Interviewer: A lone tryptophan sits among the lysines and arginines of this site, on a winged helix family transcriptional regulator from Flavobacteriaceae. The target sequence is: MSNNNIYSNEVVFCNLKVDINKKKFFVDSKEVKLPKKEFKIIKLLISNPEKVFERKEIFDVVWGNDVIVGERTLDVHIRKLRKKIGGDYIRTIKGVGYALV

The starting minibinder is: SLAAELDKYSVSVLIEAGDRVVAEAVKSKSEAERKKILKDWADIKIALREGDEEGWGSVVYEYLKEDGIDVDAFAAEVKRVAAERNQ

Modelled complex:
């Protein structure tokens, strides 16, 4: 079971860290710049490691309003985010959604 | 690689090139294939507008390839659009 340190403005999972107040993201202690949607996605996933966040849940949190986006939009952001964080941290649960593991 | 070389181009160049290539590609497709390709392309464009200004070319290339679009034509069109914009 992976640890999730939430004592302060920082959430840590393995070599990943999110600074909530500064809206910054780090891999191996090096800042990785993320556009707003990518940051919101990783912030959500790291908030509860191993939880499978359903696609609708991710859409509601990240996009919120009546934005007409198709299923491929989230997948494209996930692929971009995967390229930036490396490893196999983000797992696709086919037909359901995504998890940080 | 060819896909990786496209990462230097801006979102606006990728969108213009993709619009041209997708429009041409769907002319020879069934109605079902056309509908899927156009929807996928619309979804991709939403993500492009929400993300980085660069670094998308390889991602777009891979998604267009998955939809059966001529990615050599896409890469050529990206370069043509960039040249038209005096880069």
């Amino acid at each position: 079971m992976s640890n999730n340190n939430i004592y302060s403005n920082e959430v840590v999972f393995c070599n990943l860290k999110v600074d909530i107040n500064k809206k910054k993201f780090f891999v191996d202690s090096k800042e990785v710049k993320l556009p707003k949607k990518e940051f919101k996605i990783i912030k959500l996933l790291i908030s509860n490691p191993e939880k499978v966040f359903e696609r609708k849940e991710i859409f509601d949190v990240v996009w919120g309003n009546d934005v007409i986006v198709g299923e491929r939009t989230l997948d494209v952001h996930i692929r971009k985010l995967r390229k930036k964080i490396g490893g196999d941290y983000i797992r696709t649960i086919k037909g359901v959604g995504y998890a940080l593991v | 690689s060819l896909a990786a070389e496209l990462d230097k181009y801006s979102v606006s160049v990728l969108i213009e090139a993709g619009d041209r290539v997708v429009a041409e590609a769907v002319k020879s497709k069934s109605e079902a294939e056309r509908k899927k390709i156009l929807k996928d392309w619309a979804d991709i464009k939403i993500a492009l507008r929400e993300g980085d200004e660069e670094g998308w070319g390889s991602v777009v290339y891979e998604y267009l390839k998955e939809d059966g679009i001529d990615v050599d034509a896409f890469a050529a069109e990206v370069k043509r659009v960039a040249a038209e914009r005096n880069q």

How do they meet?

Designer: The binder's third and fourth helices lie against the target's helix running from Glu71 to Lys84, with the target's Trp63 alongside. Nothing here is measured in a lab: the structures are predicted, and each effect is judged by how a model rates the interface. Every variant is compared with the parent sequence, meaning the best design so far.

Interviewer: The binder's Ile46 rests on the target's Thr73. What does Ile46Leu do?

Designer: The modelled interface deteriorates. Leucine still touches Thr73, so the contacts don't explain the loss.

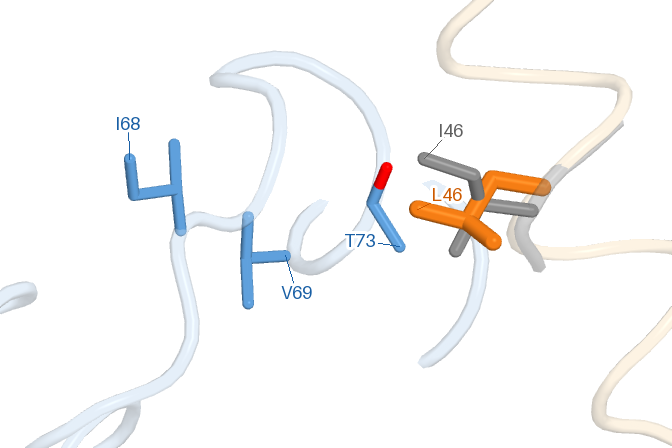
Ile46Leu near the target's Ile68, Val69 and Thr73, with the old side chain gray, the new one orange and target residues blue. Throughout, dashed lines are the polar contacts of just the one model drawn; the text counts only contacts that most of the models share.

Interviewer: The binder's Glu50 lies against the target's Lys37 and Trp63, and hydrogen-bonds to Trp63 and His77. How about Glu50Asp?

Designer: It makes the modelled interface deteriorate. Aspartate keeps only the Lys37 contact. It has the same charge but is one carbon shorter, probably too short to reach the hydrogen-bonding partners.

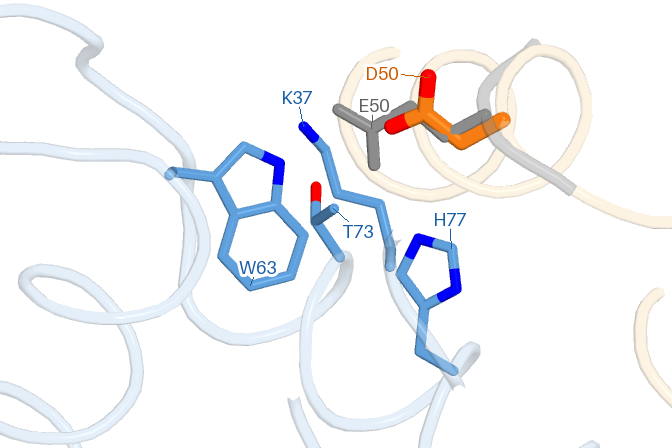
Glu50Asp with the target's Lys37, Trp63, Thr73 and His77.

Interviewer: The binder's Ala47 nestles against the target's Thr73, Val76 and His77. What happens with Ala47Met?

Designer: The modelled interface deteriorates sharply, and the binder can no longer be placed with confidence. The helices probably sit too close here to admit methionine.

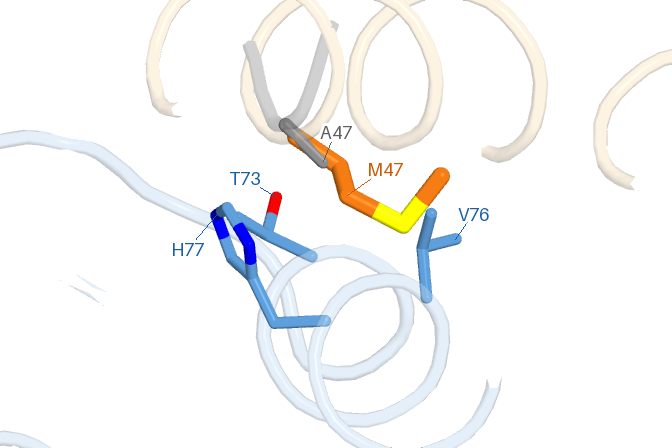
Ala47Met overlaid on the parent's pose, with the target's Thr73, Val76 and His77.

Interviewer: Asp40Tyr replaces a binder residue that forms a salt bridge with the target's Arg72. What follows?

Designer: The modelled interface is essentially unchanged. Tyrosine lies against Arg72, and the binder's Asp67 picks up a salt bridge to that arginine, which may compensate. The parent sequence stays.

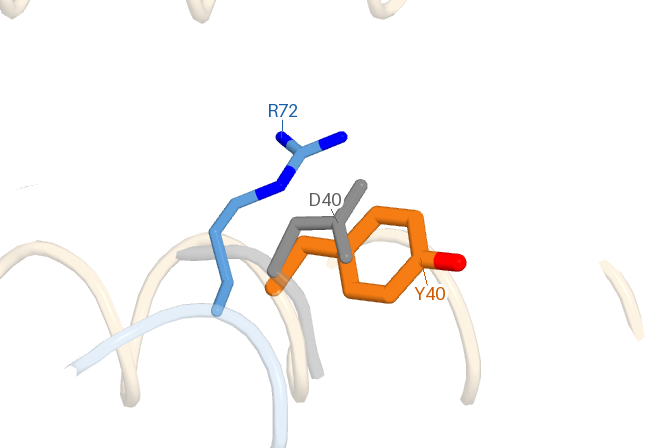
Asp40Tyr beside the target's Arg72.

Interviewer: On the fourth helix, the binder's Trp56 leans on the target's Val76 and Lys80. And Trp56Asp?

Designer: The modelled interface improves, and this becomes the parent sequence. Aspartate gives up Val76 but stays against Lys80 and forms a salt bridge with it, while the backbone of the binder's Gly55 hydrogen-bonds to the target's Lys83. The charge pairing may help, or tryptophan may simply fit awkwardly.

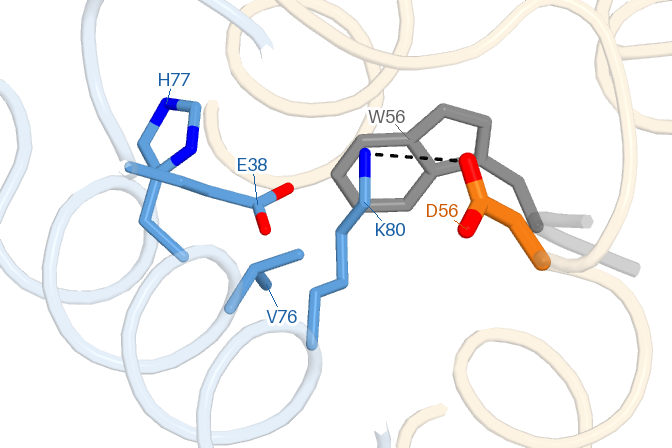
Trp56Asp with the target's Glu38, Val76, His77 and Lys80.

Interviewer: The binder's Lys39 just grazes the target's Gly70 and Glu71. What about Lys39Asn?

Designer: The modelled interface holds about level, so the substitution isn't kept. Asparagine makes no lasting contact with the target, suggesting that this position contributes little.

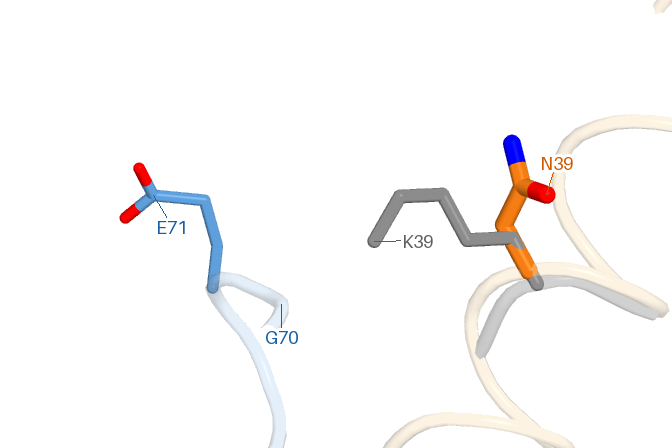
Lys39Asn near the target's Gly70 and Glu71.

Interviewer: Ala47Ile puts a branched side chain where the binder's alanine meets the target's Thr73, Val76 and His77. How does it fare?

Designer: There is a large deterioration in the modelled interface, with no dependable pose. Isoleucine's hydrophobicity might suit Val76, but its bulk likely holds the helices apart.

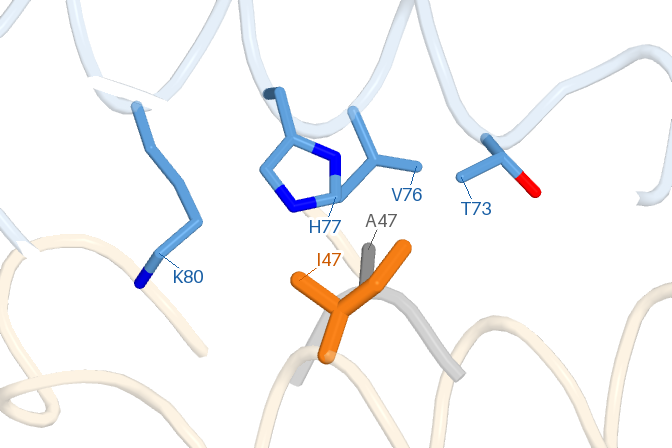
Ala47Ile with the target's Thr73, Val76, His77 and Lys80.

Interviewer: In this parent, the binder's Asp43 touches the target's Gly70, Arg72 and Thr73. It hydrogen-bonds to the backbone of Glu71 and Arg72, and through its own backbone to Thr73. What does Asp43Phe give?

Designer: The modelled interface deteriorates. Phenylalanine contacts the target's Val69, Gly70 and Arg72 and keeps the backbone bond to Thr73, but loses the other hydrogen bonds. Contacts also rearrange elsewhere: the binder's Val59 reaches the target's Val76, for example, while its Ile46 leaves Thr73 and its Gly55 lets go of Lys83. The ring may be nudging the whole binder aside.

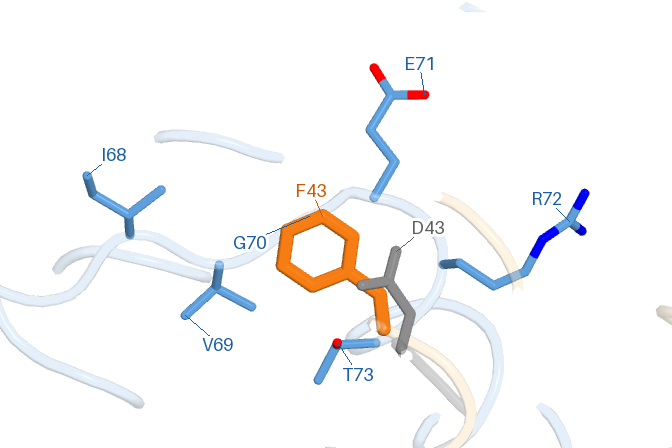
Asp43Phe with the target's Ile68, Val69, Gly70, Glu71, Arg72 and Thr73.

Interviewer: What if Ala47Val comes with Glu62Ala? The binder's Ala47 sits against the target's Thr73, Val76 and His77, while its Glu62 only brushes Arg79.

Designer: Together they make the modelled interface deteriorate badly, and the binding mode becomes uncertain. Crowding by valine would fit the other results at 47, though this variant can't separate the substitutions.

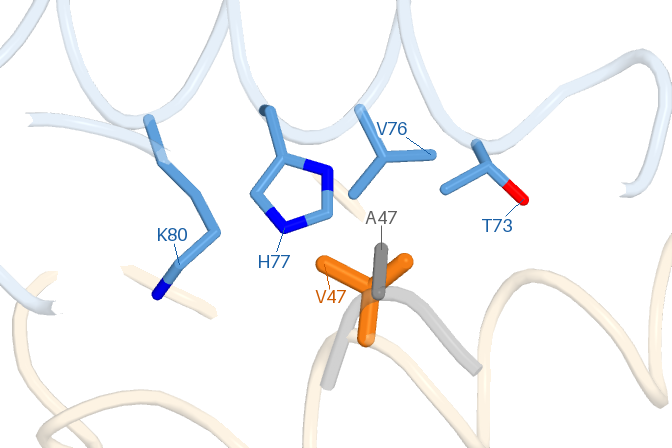
Ala47Val with the target's Thr73, Val76, His77 and Lys80.

Interviewer: Take Ala47Trp with Val59Asp. The alanine has those same neighbours, and the binder's Val59 lies against the target's Arg79 and Lys80.

Designer: The modelled interface deteriorates steeply, leaving no trustworthy placement. Tryptophan is probably too large for the gap, but removing valine's packing could also contribute.

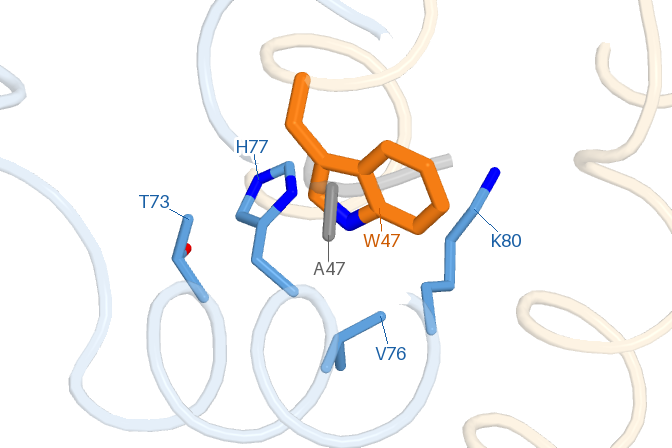
Ala47Trp with the target's Thr73, Val76, His77 and Lys80.

Interviewer: Asp43Ala is paired with Asp56Thr. The binder's Asp43 packs and hydrogen-bonds along the target's Gly70 to Thr73, and its Asp56 has the salt bridge to Lys80. What is the result?

Designer: The modelled interface improves, and both substitutions enter the parent sequence. Alanine retains the packing and the backbone bond to Thr73, without aspartate's side-chain hydrogen bonds. Threonine hydrogen-bonds to Lys80, as does the backbone of the binder's Asp52, while its Val59 leaves that lysine. The arrangement around Lys80 may be more comfortable, but this variant alone can't assign the credit.

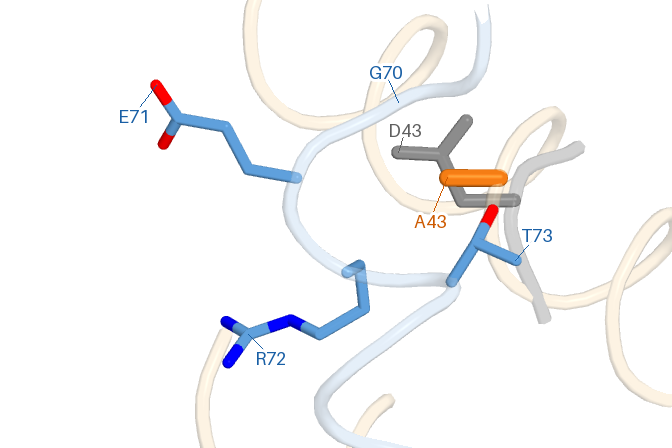
Asp43Ala with the target's Gly70, Glu71, Arg72 and Thr73.

Interviewer: How about Asp40Asn with Ala43Thr? The binder's Asp40 pairs with the target's Arg72, and its Ala43 fits against Gly70, Arg72 and Thr73.

Designer: A large deterioration of the modelled interface follows. Asparagine touches Arg72 without a salt bridge, and threonine packs only against Gly70, though the backbone bond to Thr73 survives. Since tyrosine is tolerated at 40, I suspect threonine's branch crowds position 43, but neither substitution is tested alone.

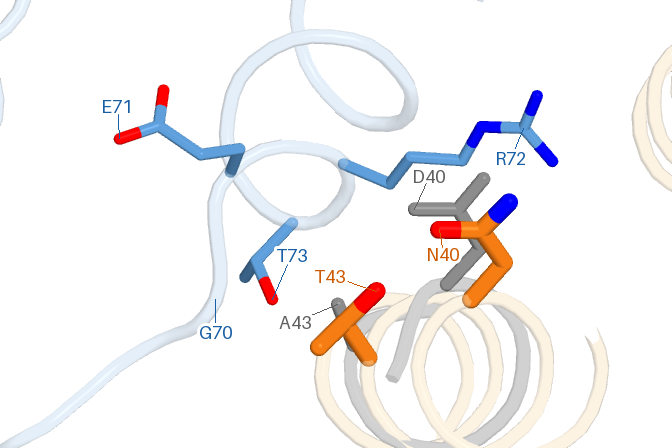
Ala43Thr and Asp40Asn with the target's Gly70, Glu71, Arg72 and Thr73.

Interviewer: Glu50Ile changes the binder residue that touches the target's Lys37 and hydrogen-bonds to Trp63 and His77. What happens?

Designer: The modelled interface deteriorates severely, and no reliable pose emerges. Isoleucine can't make those hydrogen bonds. Taken with the aspartate result, that suggests a need for both reach and a polar tip.

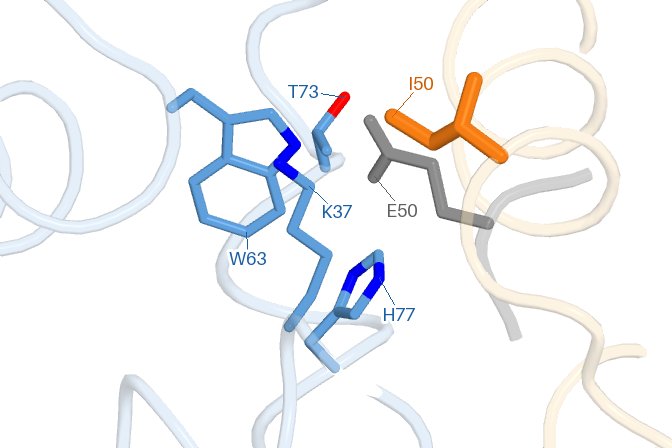
Glu50Ile with the target's Lys37, Trp63, Thr73 and His77.

Interviewer: The binder's Thr56 hydrogen-bonds to the target's Lys80. What does Thr56Glu do?

Designer: It makes the modelled interface deteriorate greatly. Glutamate does form a salt bridge with Lys80, and the binder's Glu62 gains one with the target's Arg79. But the binder's Asp52 loses both its salt bridge and its backbone bond to Lys80, and its Val59 comes off Arg79. The longer acid may draw the lysine away from Asp52, which the shorter aspartate does not.

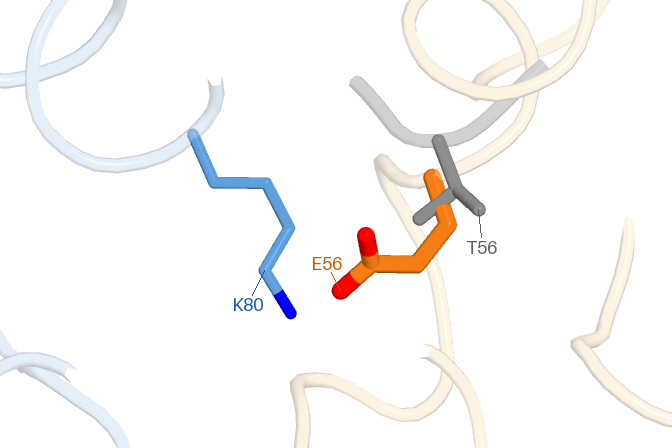
Thr56Glu beside the target's Lys80.

Interviewer: And Glu62Asp, where the binder's glutamate only skims the target's Arg79?

Designer: The modelled interface shows no real change, so the parent sequence stands. Aspartate forms a salt bridge with Arg79, while the binder's Ala43 loses its packing against the target's Thr73. An exposed charge pair like this may be worth little.

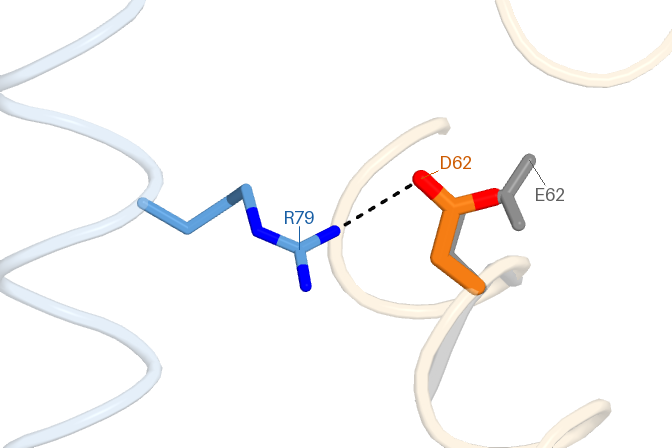
Glu62Asp beside the target's Arg79.

Interviewer: Ala43Asp restores the binder's original residue, where alanine touches the target's Gly70, Arg72 and Thr73. Does it matter?

Designer: The modelled interface stays much the same, and alanine is retained. Aspartate keeps those contacts and adds a hydrogen bond to the backbone of the target's Glu71, while the binder's Glu62 pairs with Arg79. With either residue serving at 43, the earlier paired gain likely comes from Asp56Thr.

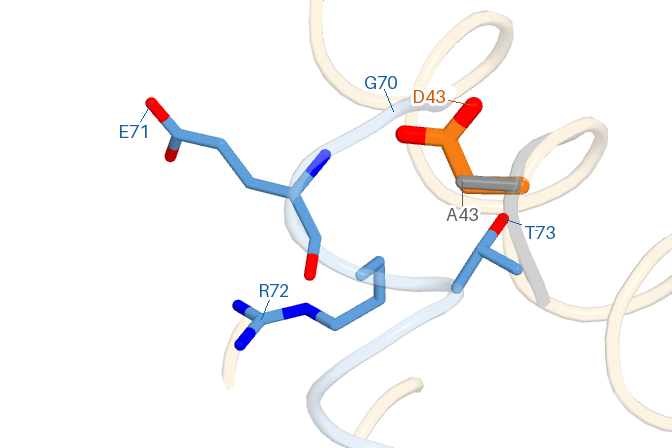
Ala43Asp with the target's Gly70, Glu71, Arg72 and Thr73.

Interviewer: What about Thr56Tyr, replacing the binder's threonine that hydrogen-bonds to the target's Lys80?

Designer: The modelled interface improves, giving a new parent sequence. Tyrosine packs against the target's Val76 and Lys80. That apparently outweighs some losses, including the binder's hydrogen bonds from positions 56 and 52 to Lys80 and from its Tyr63 to the backbone of the target's Asp75. The original tryptophan touches the same residues, so contacts alone don't explain tyrosine's advantage; the smaller ring may fit better.

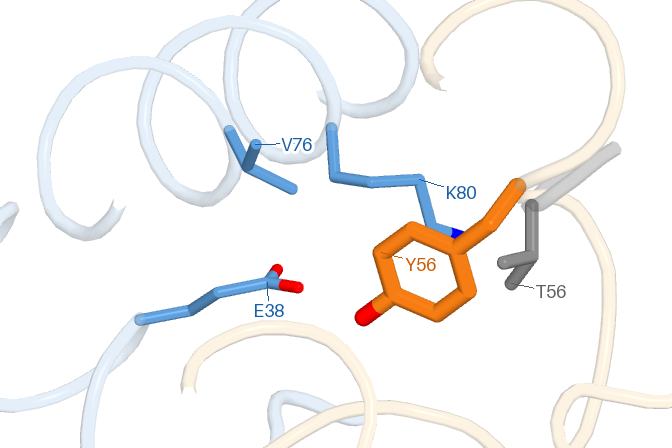
Thr56Tyr with the target's Glu38, Val76 and Lys80.

Interviewer: Which design comes out best overall?

Designer: That one, which differs from the start by Asp43Ala and Trp56Tyr. Its modelled interface is greatly improved and confidently predicted, although whether it really binds is unknown. Its sequence is: SLAAELDKYSVSVLIEAGDRVVAEAVKSKSEAERKKILKDWAAIKIALREGDEEGYGSVVYEYLKEDGIDVDAFAAEVKRVAAERNQ

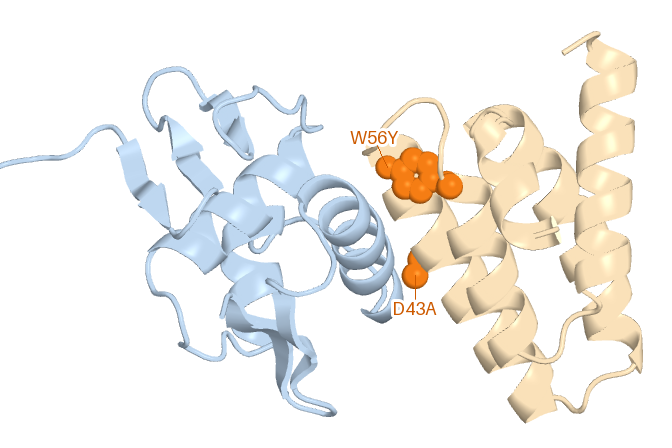
The final complex, with the target pale blue, the binder pale orange and the side chains that differ from the start as orange spheres.

Interviewer: So what does this target want from a binder?

Designer: The predictions favor alanine at binder position 47, tight against the target's Thr73, Val76 and His77, and glutamate at 50, long enough to hydrogen-bond to Trp63 and His77. They favor alanine or aspartate at 43, isoleucine over leucine at 46, and tyrosine at 56, lying on the target's Val76 and Lys80.

Around these, the binder's Ile44, Val59 and Tyr63 help cover the target's Val76, while its Asp52 pairs with Lys80 and Lys84, though none of these is varied alone. Binder positions 39, 40 and 62 tolerate the single substitutions tried.

The predictions disfavor bulk at 47, phenylalanine and possibly threonine at 43, a shorter or nonpolar residue at 50, and glutamate at 56. Despite the site's many positive charges, they reward close fit more consistently than extra salt bridges.